Scientist: Which surface does this antibody Fv cover on its target, a tRNA nuclease CdiA C-terminal domain-containing protein from Capnocytophaga?

Target sequence: MEENTTDHKISSLKERYHGITFSVLYESPNGGLVERFNQGVQGKKEKYKNIEALKILADSGRQYRLLPLIQDGEKNPDAFNLHTEKYVDIKVGESNNGKNIIQGALKEANRQGVAEVIIHFTQELTSNREVYDALKATFKLKRAEKIQEITIITHRNRIIAFKTDRLK

Starting Fv: VH: QVQLVQSGAEVKKPGASVKVSCKASGYTDDDYVIHWVRQAPGQGLEWIGEFYVFFGKTNYNEKFKSKATMTVDTSTNTAYMELSSLRSEDTAVYYCASSDALSADGGFAYWGQGTLVTVSS VL: DIQMTQSPSSLSASVGDRVTITCSASSSVGYSYWYQQKPGKAPKLLIYDTSKLQSGVPSRFSGSGSGTDYTFTISSLQPEDIATYYCQQPRYVPITFGQGTKVEIK

Co-folded model of the target and the binder:
Amino acid sequence: MEENTTDHKISSLKERYHGITFSVLYESPNGGLVERFNQGVQGKKEKYKNIEALKILADSGRQYRLLPLIQDGEKNPDAFNLHTEKYVDIKVGESNNGKNIIQGALKEANRQGVAEVIIHFTQELTSNREVYDALKATFKLKRAEKIQEITIITHRNRIIAFKTDRLK
Amino acid sequence: QVQLVQSGAEVKKPGASVKVSCKASGYTDDDYVIHWVRQAPGQGLEWIGEFYVFFGKTNYNEKFKSKATMTVDTSTNTAYMELSSLRSEDTAVYYCASSDALSADGGFAYWGQGTLVTVSS
Amino acid sequence: DIQMTQSPSSLSASVGDRVTITCSASSSVGYSYWYQQKPGKAPKLLIYDTSKLQSGVPSRFSGSGSGTDYTFTISSLQPEDIATYYCQQPRYVPITFGQGTKVEIK
């Protein structure tokens, strides 16, 4: 039996982003990596904030590829995880309202149909309990069923990554 | 008010295992982190690892990764640390401590009373 | 691993003296915590986020610093301050403590 899962996923990525090359934007000493497209533009999201979040994760050994907008009528995820081979949405929260940040991030990521979400809290939150409550409510109400993994970066750059199955 | 109450002192022979418990009371939810810290006689504090209760996530000090196993029973709010293949240099007081998982600082605001584990032949 | 080196390792001072303990990190940690431990007792958090006092901690305790260099001060030493003091970097795994500073009264 021929195993072709990795080649198939690579082929699918190559088809949508045909003609787009990628360069290393950041490489960490422990093998983490951030790549960026050489052609095209990102959407309206702040590119520096997404890059900073990915650099923090790359310092932990993770590898990501920032993706350009493709004007083909389909959704445009922010990044691709090179280890898991899954699309990623990134939310950089600049307010201290953790509930709103969680709800907005998970709603958008679920609409995008991505399996992974990165949420970066850039400020100390007014209530950590509201974050836990929003996570529980979102999954109890089945509002983010496509999301398989959430990575939180705290405002002091602590990294907490977990599978969503314990919330379902 | 939060309290951490640990199991009593243990005397073990080399090669044995021990399981220390830490019962957390006063938490209304699972939004805390349990840390384990050891202090050998006359020595400083050494962090063993942490368990993020809400997320089910563990981080170990690599030095202790083959020695210690941390678990939490959320139905009883009791954290456990099992130490395997005990040696005389594992003789220490073992503390549990707790912090908020998403607080920027993770300060160890609450501590158990400590559990003396003595390993002698 | 980030090493936290305290100085001095021990000191002896009179009641009312100003006591200063330093903590140096082997690489930048951004913030530090301070704990007090009395003999036979668990450590007690005094200072978090470099300079913020934990609830119920007397105002004679203070902290400061940034990057790699952190300072803990007792502005007027009291008899009940006899203890060993530890700094901590809580940011990077493994979380590490300084080796401790034993404070005694003359």

Colleague: It covers a patch of helices, strands and adjoining loops, with both hydrophobic and charged side chains. All structures and changes in binding here are computed, not measured. Numbering runs sequentially along each chain.

Scientist: Light-chain Tyr31 rests against target Arg156, and light-chain Asp49 forms a salt bridge with it. Would Tyr31 to Pro with Asp49 to Gly hold the target more firmly?

Colleague: No, less firmly, by prediction, so the start remains the baseline. Pro31 still meets the arginine, but Gly49 hardly does. Heavy-chain Asp105 takes over the salt bridge, apparently without making up the loss.

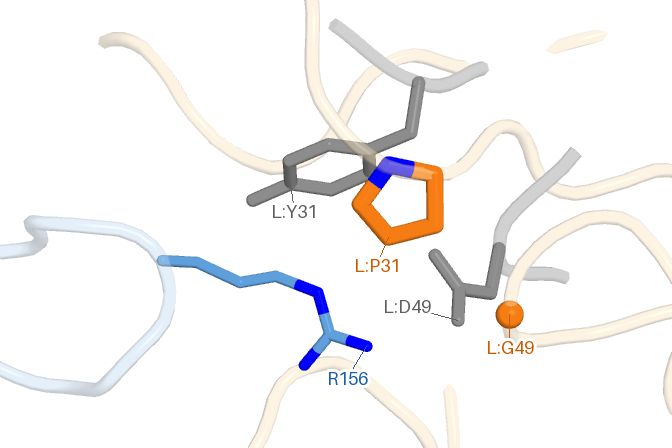
Light-chain Tyr31 to Pro and Asp49 to Gly beside target Arg156, with old side chains gray, new ones orange and target residues blue. Each close-up shows one of several predicted models, with close polar atoms joined by dashes; only those that persist from model to model count as bonds in the text.

Scientist: Heavy-chain Asp100 hydrogen-bonds to target Asn128, while heavy-chain Gly106 has no lasting contact. Is binding up, down or flat with Asp100 to Leu and Gly106 to Ser?

Colleague: Up, as modelled, and this becomes the baseline. Neither new residue holds a contact, so the benefit may be indirect: light-chain Tyr31 gains a hydrogen bond to the backbone of target Arg156, and light-chain Arg91 settles against target Asn157.

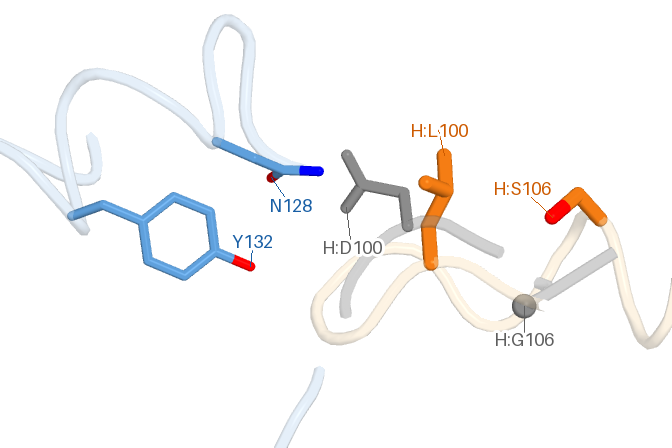
Heavy-chain Asp100 to Leu and Gly106 to Ser, with target Asn128 and Tyr132.

Scientist: Heavy-chain Phe55 nestles among target Tyr132, Ile152, Ile160 and Phe162, its backbone bonding to Arg166. Heavy-chain Lys57 grazes target Ala161. Tighter or looser after Phe55 to Leu and Lys57 to Arg?

Colleague: Much looser, in the prediction. Leu55 keeps only target Phe162. Arg57 bonds to the backbone of target Ala161 but approaches target Arg62. Lost packing and charge repulsion could both contribute.

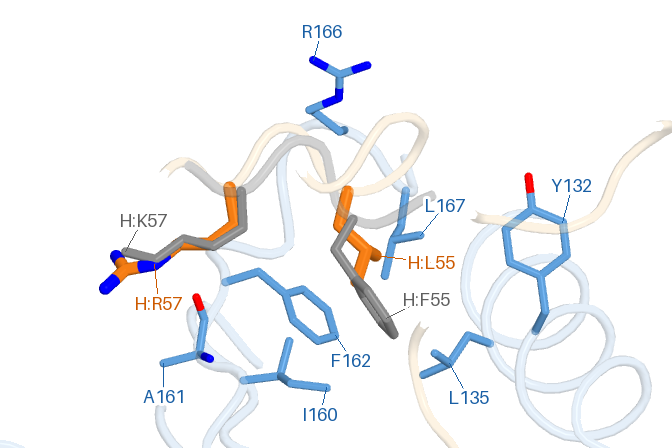
Heavy-chain Phe55 to Leu and Lys57 to Arg, with target Tyr132, Ile160, Ala161 and Phe162.

Scientist: Heavy-chain Thr28 skims target Arg129. Does Thr28 to Asp, with heavy-chain Phe55 to Asp in that same cluster, make a stronger binder or a weaker one?

Colleague: A far weaker one is predicted. No reliable bound arrangement emerges, so the new contacts are unknown. Burying a carboxylate among hydrophobic residues is a plausible cause.

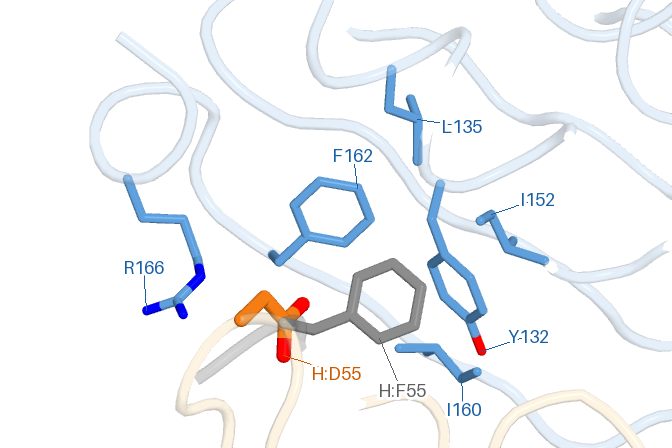
Heavy-chain Phe55 to Asp, overlaid on the baseline pose, with target Tyr132, Ile152, Ile160 and Phe162.

Scientist: Would the grip be firmer with heavy-chain Phe55 to Tyr in that cluster, plus light-chain Asp49 to Ser at the salt bridge to target Arg156?

Colleague: No, the computed grip is far weaker. Tyr55 trades target Tyr132 for Leu135, Ser49 offers Arg156 just a hydrogen bond, and the light-chain contacts gained earlier disappear. The ring's hydroxyl may fit poorly, or the missing charge may matter more.

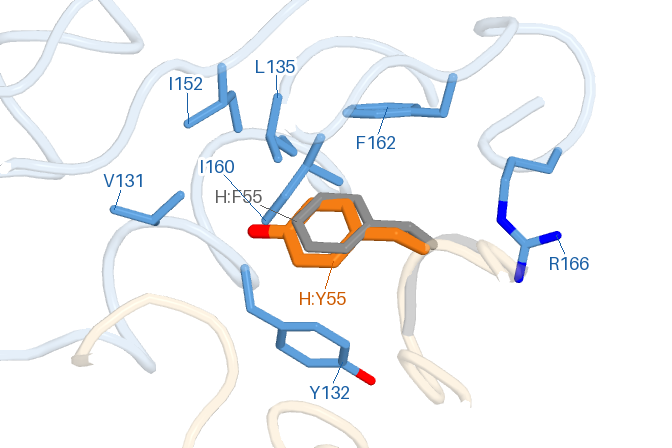
Heavy-chain Phe55 to Tyr, with target Tyr132, Leu135, Ile160 and Phe162.

Scientist: Heavy-chain Gly56 brushes target Arg166, and light-chain Tyr92 brushes target Asp59. Up, down or flat for Gly56 to Ala with Tyr92 to Phe?

Colleague: Predicted binding goes up, and both substitutions join the baseline. Each now sits against its partner. Heavy-chain Ser103 gains a hydrogen bond to target Asn128, and light-chain Arg91 a salt bridge to target Asp59. Together these seem to outweigh the loss of heavy-chain Phe55's backbone bond.

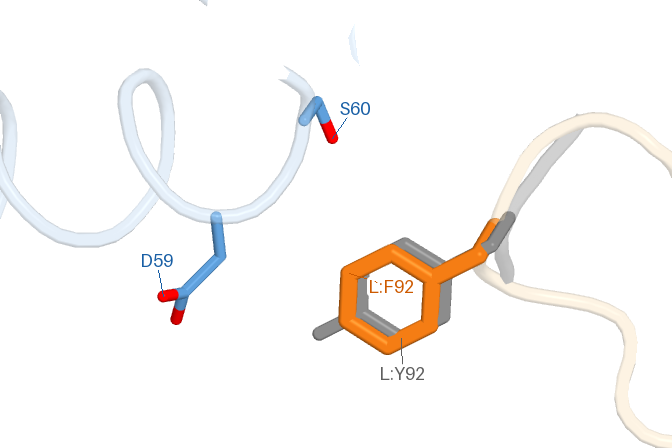
Light-chain Tyr92 to Phe, with target Asp59 and Ser60.

Scientist: Heavy-chain Tyr52 hydrogen-bonds to target Arg158 and leans on Ile160. Heavy-chain Ala104 just reaches target Glu124 and His155. Tighter or looser after Tyr52 to Gln and Ala104 to Arg?

Colleague: Far looser, as computed. Arg104 pairs with target Glu124, but Gln52 scarcely reaches Ile160, and both it and light-chain Arg91 lose their bonds to target Arg158. An added salt bridge probably cannot replace all that.

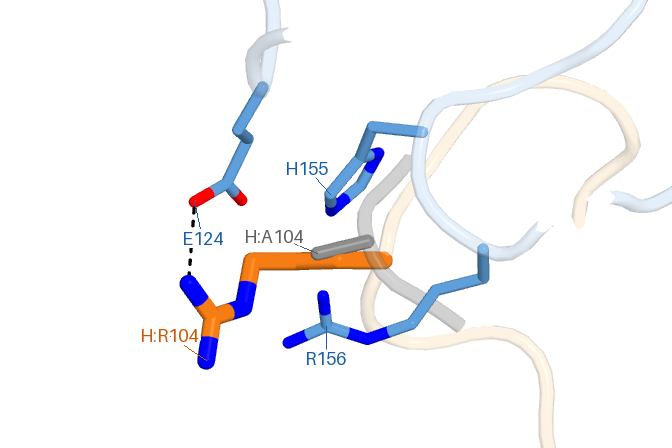
Heavy-chain Ala104 to Arg, with target Glu124, His155 and Arg156.

Scientist: Heavy-chain Phe54 lies against target Tyr132, Lys136 and Leu167. Is a variant with Phe54 to Tyr, plus heavy-chain Phe55 to Leu in the hydrophobic cluster, stronger or weaker?

Colleague: Weaker, by prediction. Tyr54 bonds to the backbone of target Tyr132 but leaves Leu167, while Leu55 loses target Ile152 and Ile160. Leucine again appears to fill this space poorly.

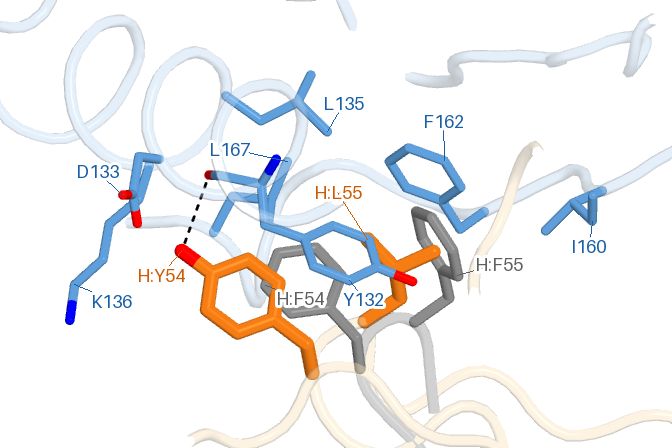
Heavy-chain Phe54 to Tyr and Phe55 to Leu, with target Tyr132, Lys136, Phe162 and Leu167.

Scientist: Heavy-chain Ser103 bonds to target Asn128, and light-chain Phe92 contacts target Asp59. Would Ser103 to Gly with Phe92 to Ile hold more firmly?

Colleague: No, less firmly in the model. Ile92 keeps its contact, but Gly103 lacks the hydrogen bond, and heavy-chain Phe55 slips off target Ile152. Glycine may also leave the loop too flexible.

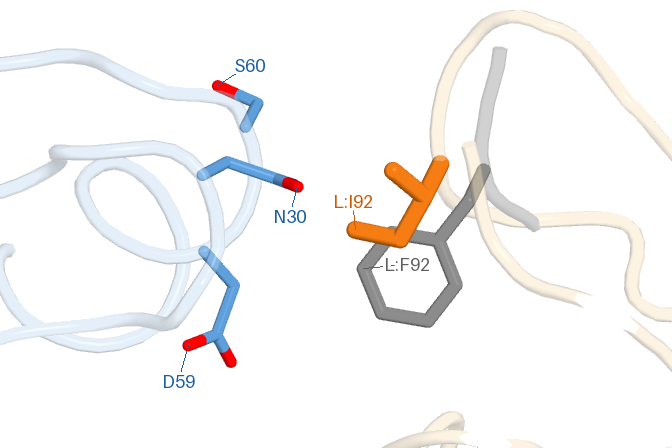
Light-chain Phe92 to Ile, with target Asn30, Asp59 and Ser60.

Scientist: Heavy-chain Glu50 forms a salt bridge with target Arg158, which light-chain Pro90 grazes. Up, down or flat for Glu50 to Trp with Pro90 to Gln?

Colleague: Sharply down, as predicted, with no dependable placement on the target. Replacing the arginine's charge partner with a bulky ring is a likely cause, though the proline may matter too.

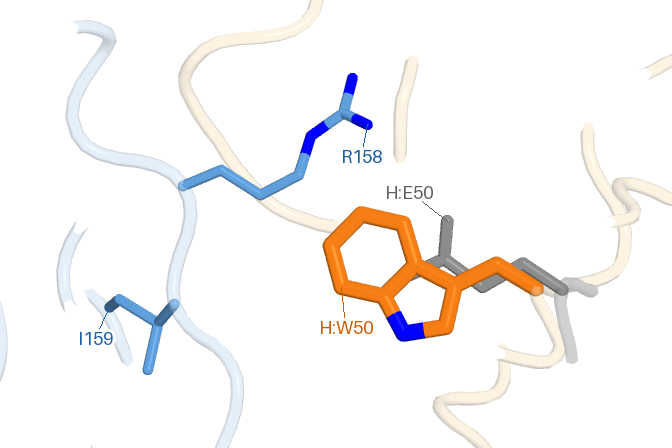
Heavy-chain Glu50 to Trp, with target Arg158 and Ile159.

Scientist: Heavy-chain Ala101 skims target Tyr132, Thr154 and Ile160, and heavy-chain Leu102 presses on target Asn128, Val131 and Tyr132. Tighter or looser after Ala101 to Leu and Leu102 to Arg?

Colleague: Much looser binding is expected. Leu101 meets target Tyr132, but Arg102 only brushes Asn128, and heavy-chain Asp31 and Ser103 lose hydrogen bonds. A charge probably suits this largely nonpolar spot badly.

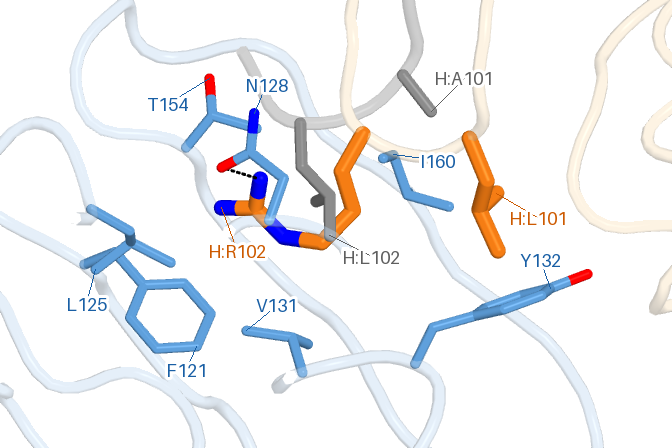
Heavy-chain Ala101 to Leu and Leu102 to Arg, with target Asn128, Val131 and Tyr132.

Scientist: Heavy-chain Ala56 rests on target Arg166, and heavy-chain Asp105 grazes target Arg156 and Arg158. Stronger or weaker with Ala56 to Asp, Asp105 to Val and, in that nonpolar spot, heavy-chain Leu102 to Phe?

Colleague: Neither; predicted binding is about equal, so the baseline stays. Phe102 additionally reaches target Phe121, Leu125, Ile152, Thr154 and Ile160. Asp56 keeps its contact, and Val105 skims target Glu124. Heavy-chain Asp31 and Ser103 again lose hydrogen bonds, perhaps offsetting the extra packing.

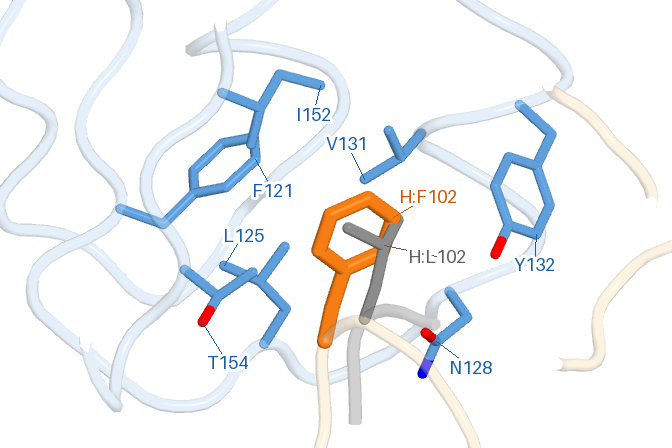
Heavy-chain Leu102 to Phe, with target Phe121, Leu125, Tyr132 and Ile152.

Scientist: Heavy-chain Ser99 has no stable contact. Would Ser99 to Glu hold more firmly, combined with heavy-chain Ala101 to Leu and Leu102 to Phe at their sites around target Tyr132?

Colleague: Yes, more firmly by prediction, and all three enter the baseline. Glu99 forms a salt bridge with target Arg158. Leu101 meets target Ile160, its backbone bonding to Asn128 and Arg156, and Phe102 again extends to target Phe121 and Leu125. Charge pairing and fuller packing probably cooperate, but no substitution can be credited alone.

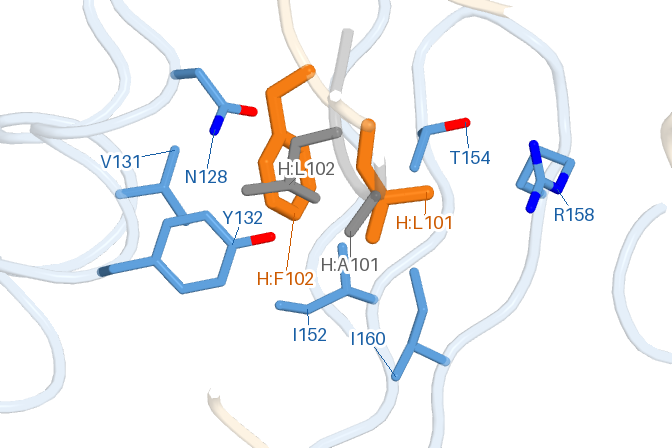
Heavy-chain Ala101 to Leu and Leu102 to Phe, with target Asn128, Tyr132, Arg158 and Ile160.

Scientist: Heavy-chain Thr28 still skims target Arg129, and light-chain Asp49 pairs with target Arg156, close to Glu124. Up, down or flat for Thr28 to Val with Asp49 to Asn?

Colleague: Down, as modelled. Val28 settles against target Arg129, but neutral Asn49 loses the salt bridge, and heavy-chain Asp29 loses another to target Lys136. Those pairs seem worth more than the added packing.

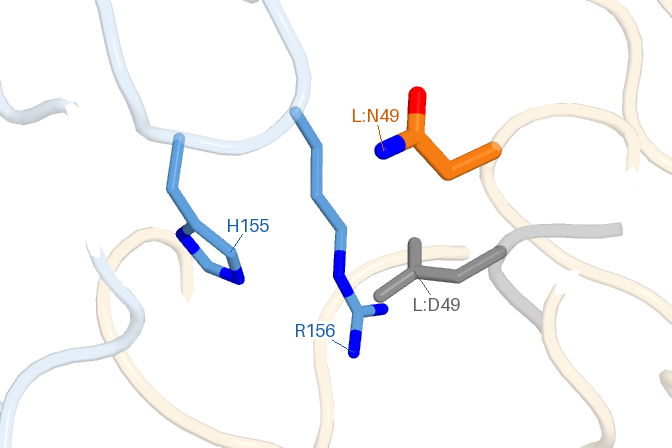
Light-chain Asp49 to Asn, with target His155 and Arg156.

Scientist: Heavy-chain Tyr52 leans on target Ile160, and the backbone of heavy-chain Ala104 bonds to target Glu124. Tighter or looser after Tyr52 to Asn and Ala104 to Gly?

Colleague: Far looser, in the prediction. Both new residues make only glancing contacts, and heavy-chain Asp29 again loses target Lys136. As with glutamine, a small amide probably cannot stand in for the ring.

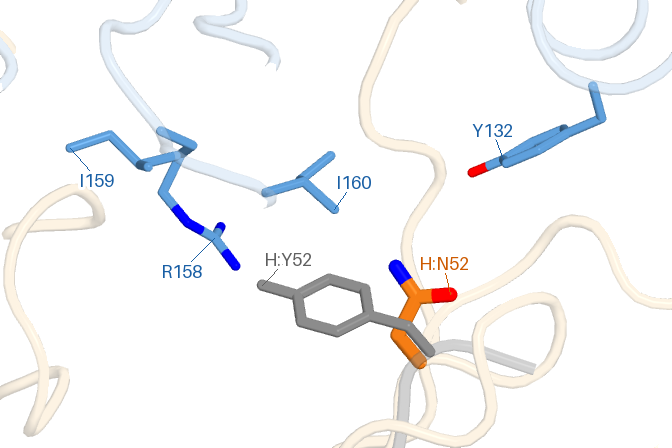
Heavy-chain Tyr52 to Asn, with target Tyr132, Arg158 and Ile160.

Scientist: Which design is best overall?

Colleague: The one with heavy-chain Ala56, Glu99, Leu100, Leu101, Phe102 and Ser106, and light-chain Phe92. It is predicted to bind far better than the start, with a confidently modelled interface.

Its sequence: VH: QVQLVQSGAEVKKPGASVKVSCKASGYTDDDYVIHWVRQAPGQGLEWIGEFYVFFAKTNYNEKFKSKATMTVDTSTNTAYMELSSLRSEDTAVYYCASELLFSADSGFAYWGQGTLVTVSS VL: DIQMTQSPSSLSASVGDRVTITCSASSSVGYSYWYQQKPGKAPKLLIYDTSKLQSGVPSRFSGSGSGTDYTFTISSLQPEDIATYYCQQPRFVPITFGQGTKVEIK

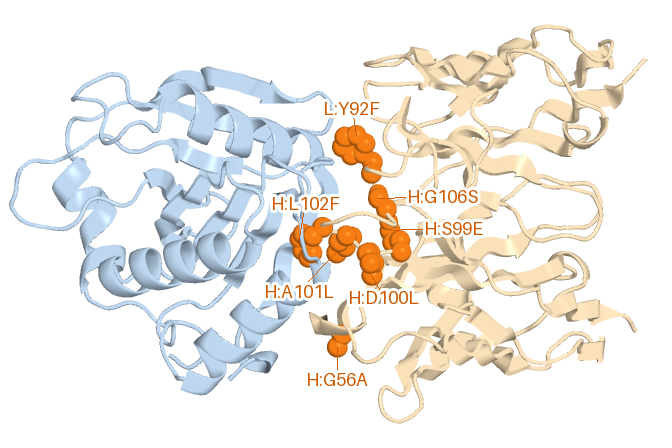
The final complex, with the target pale blue, the binder pale orange and side chains that differ from the start as orange spheres.

Scientist: What does this target want from a binder?

Colleague: The predictions favor a hydrophobic centre: heavy-chain Tyr52, Phe54, Phe55, Leu101 and Phe102 over the patch around target Tyr132 and Ile160. Around it they favor acids facing the target's basic residues: heavy-chain Glu50 and Glu99 for Arg158, light-chain Asp49 for Arg156, and heavy-chain Asp29 for Arg129 and Lys136.

Since substitutions come in groups, individual roles are inferred. Still, the predictions argue against smaller or more polar residues at heavy-chain 52 and 55, a positive charge at heavy-chain 102, and removing the acids at heavy-chain 50 or light-chain 49.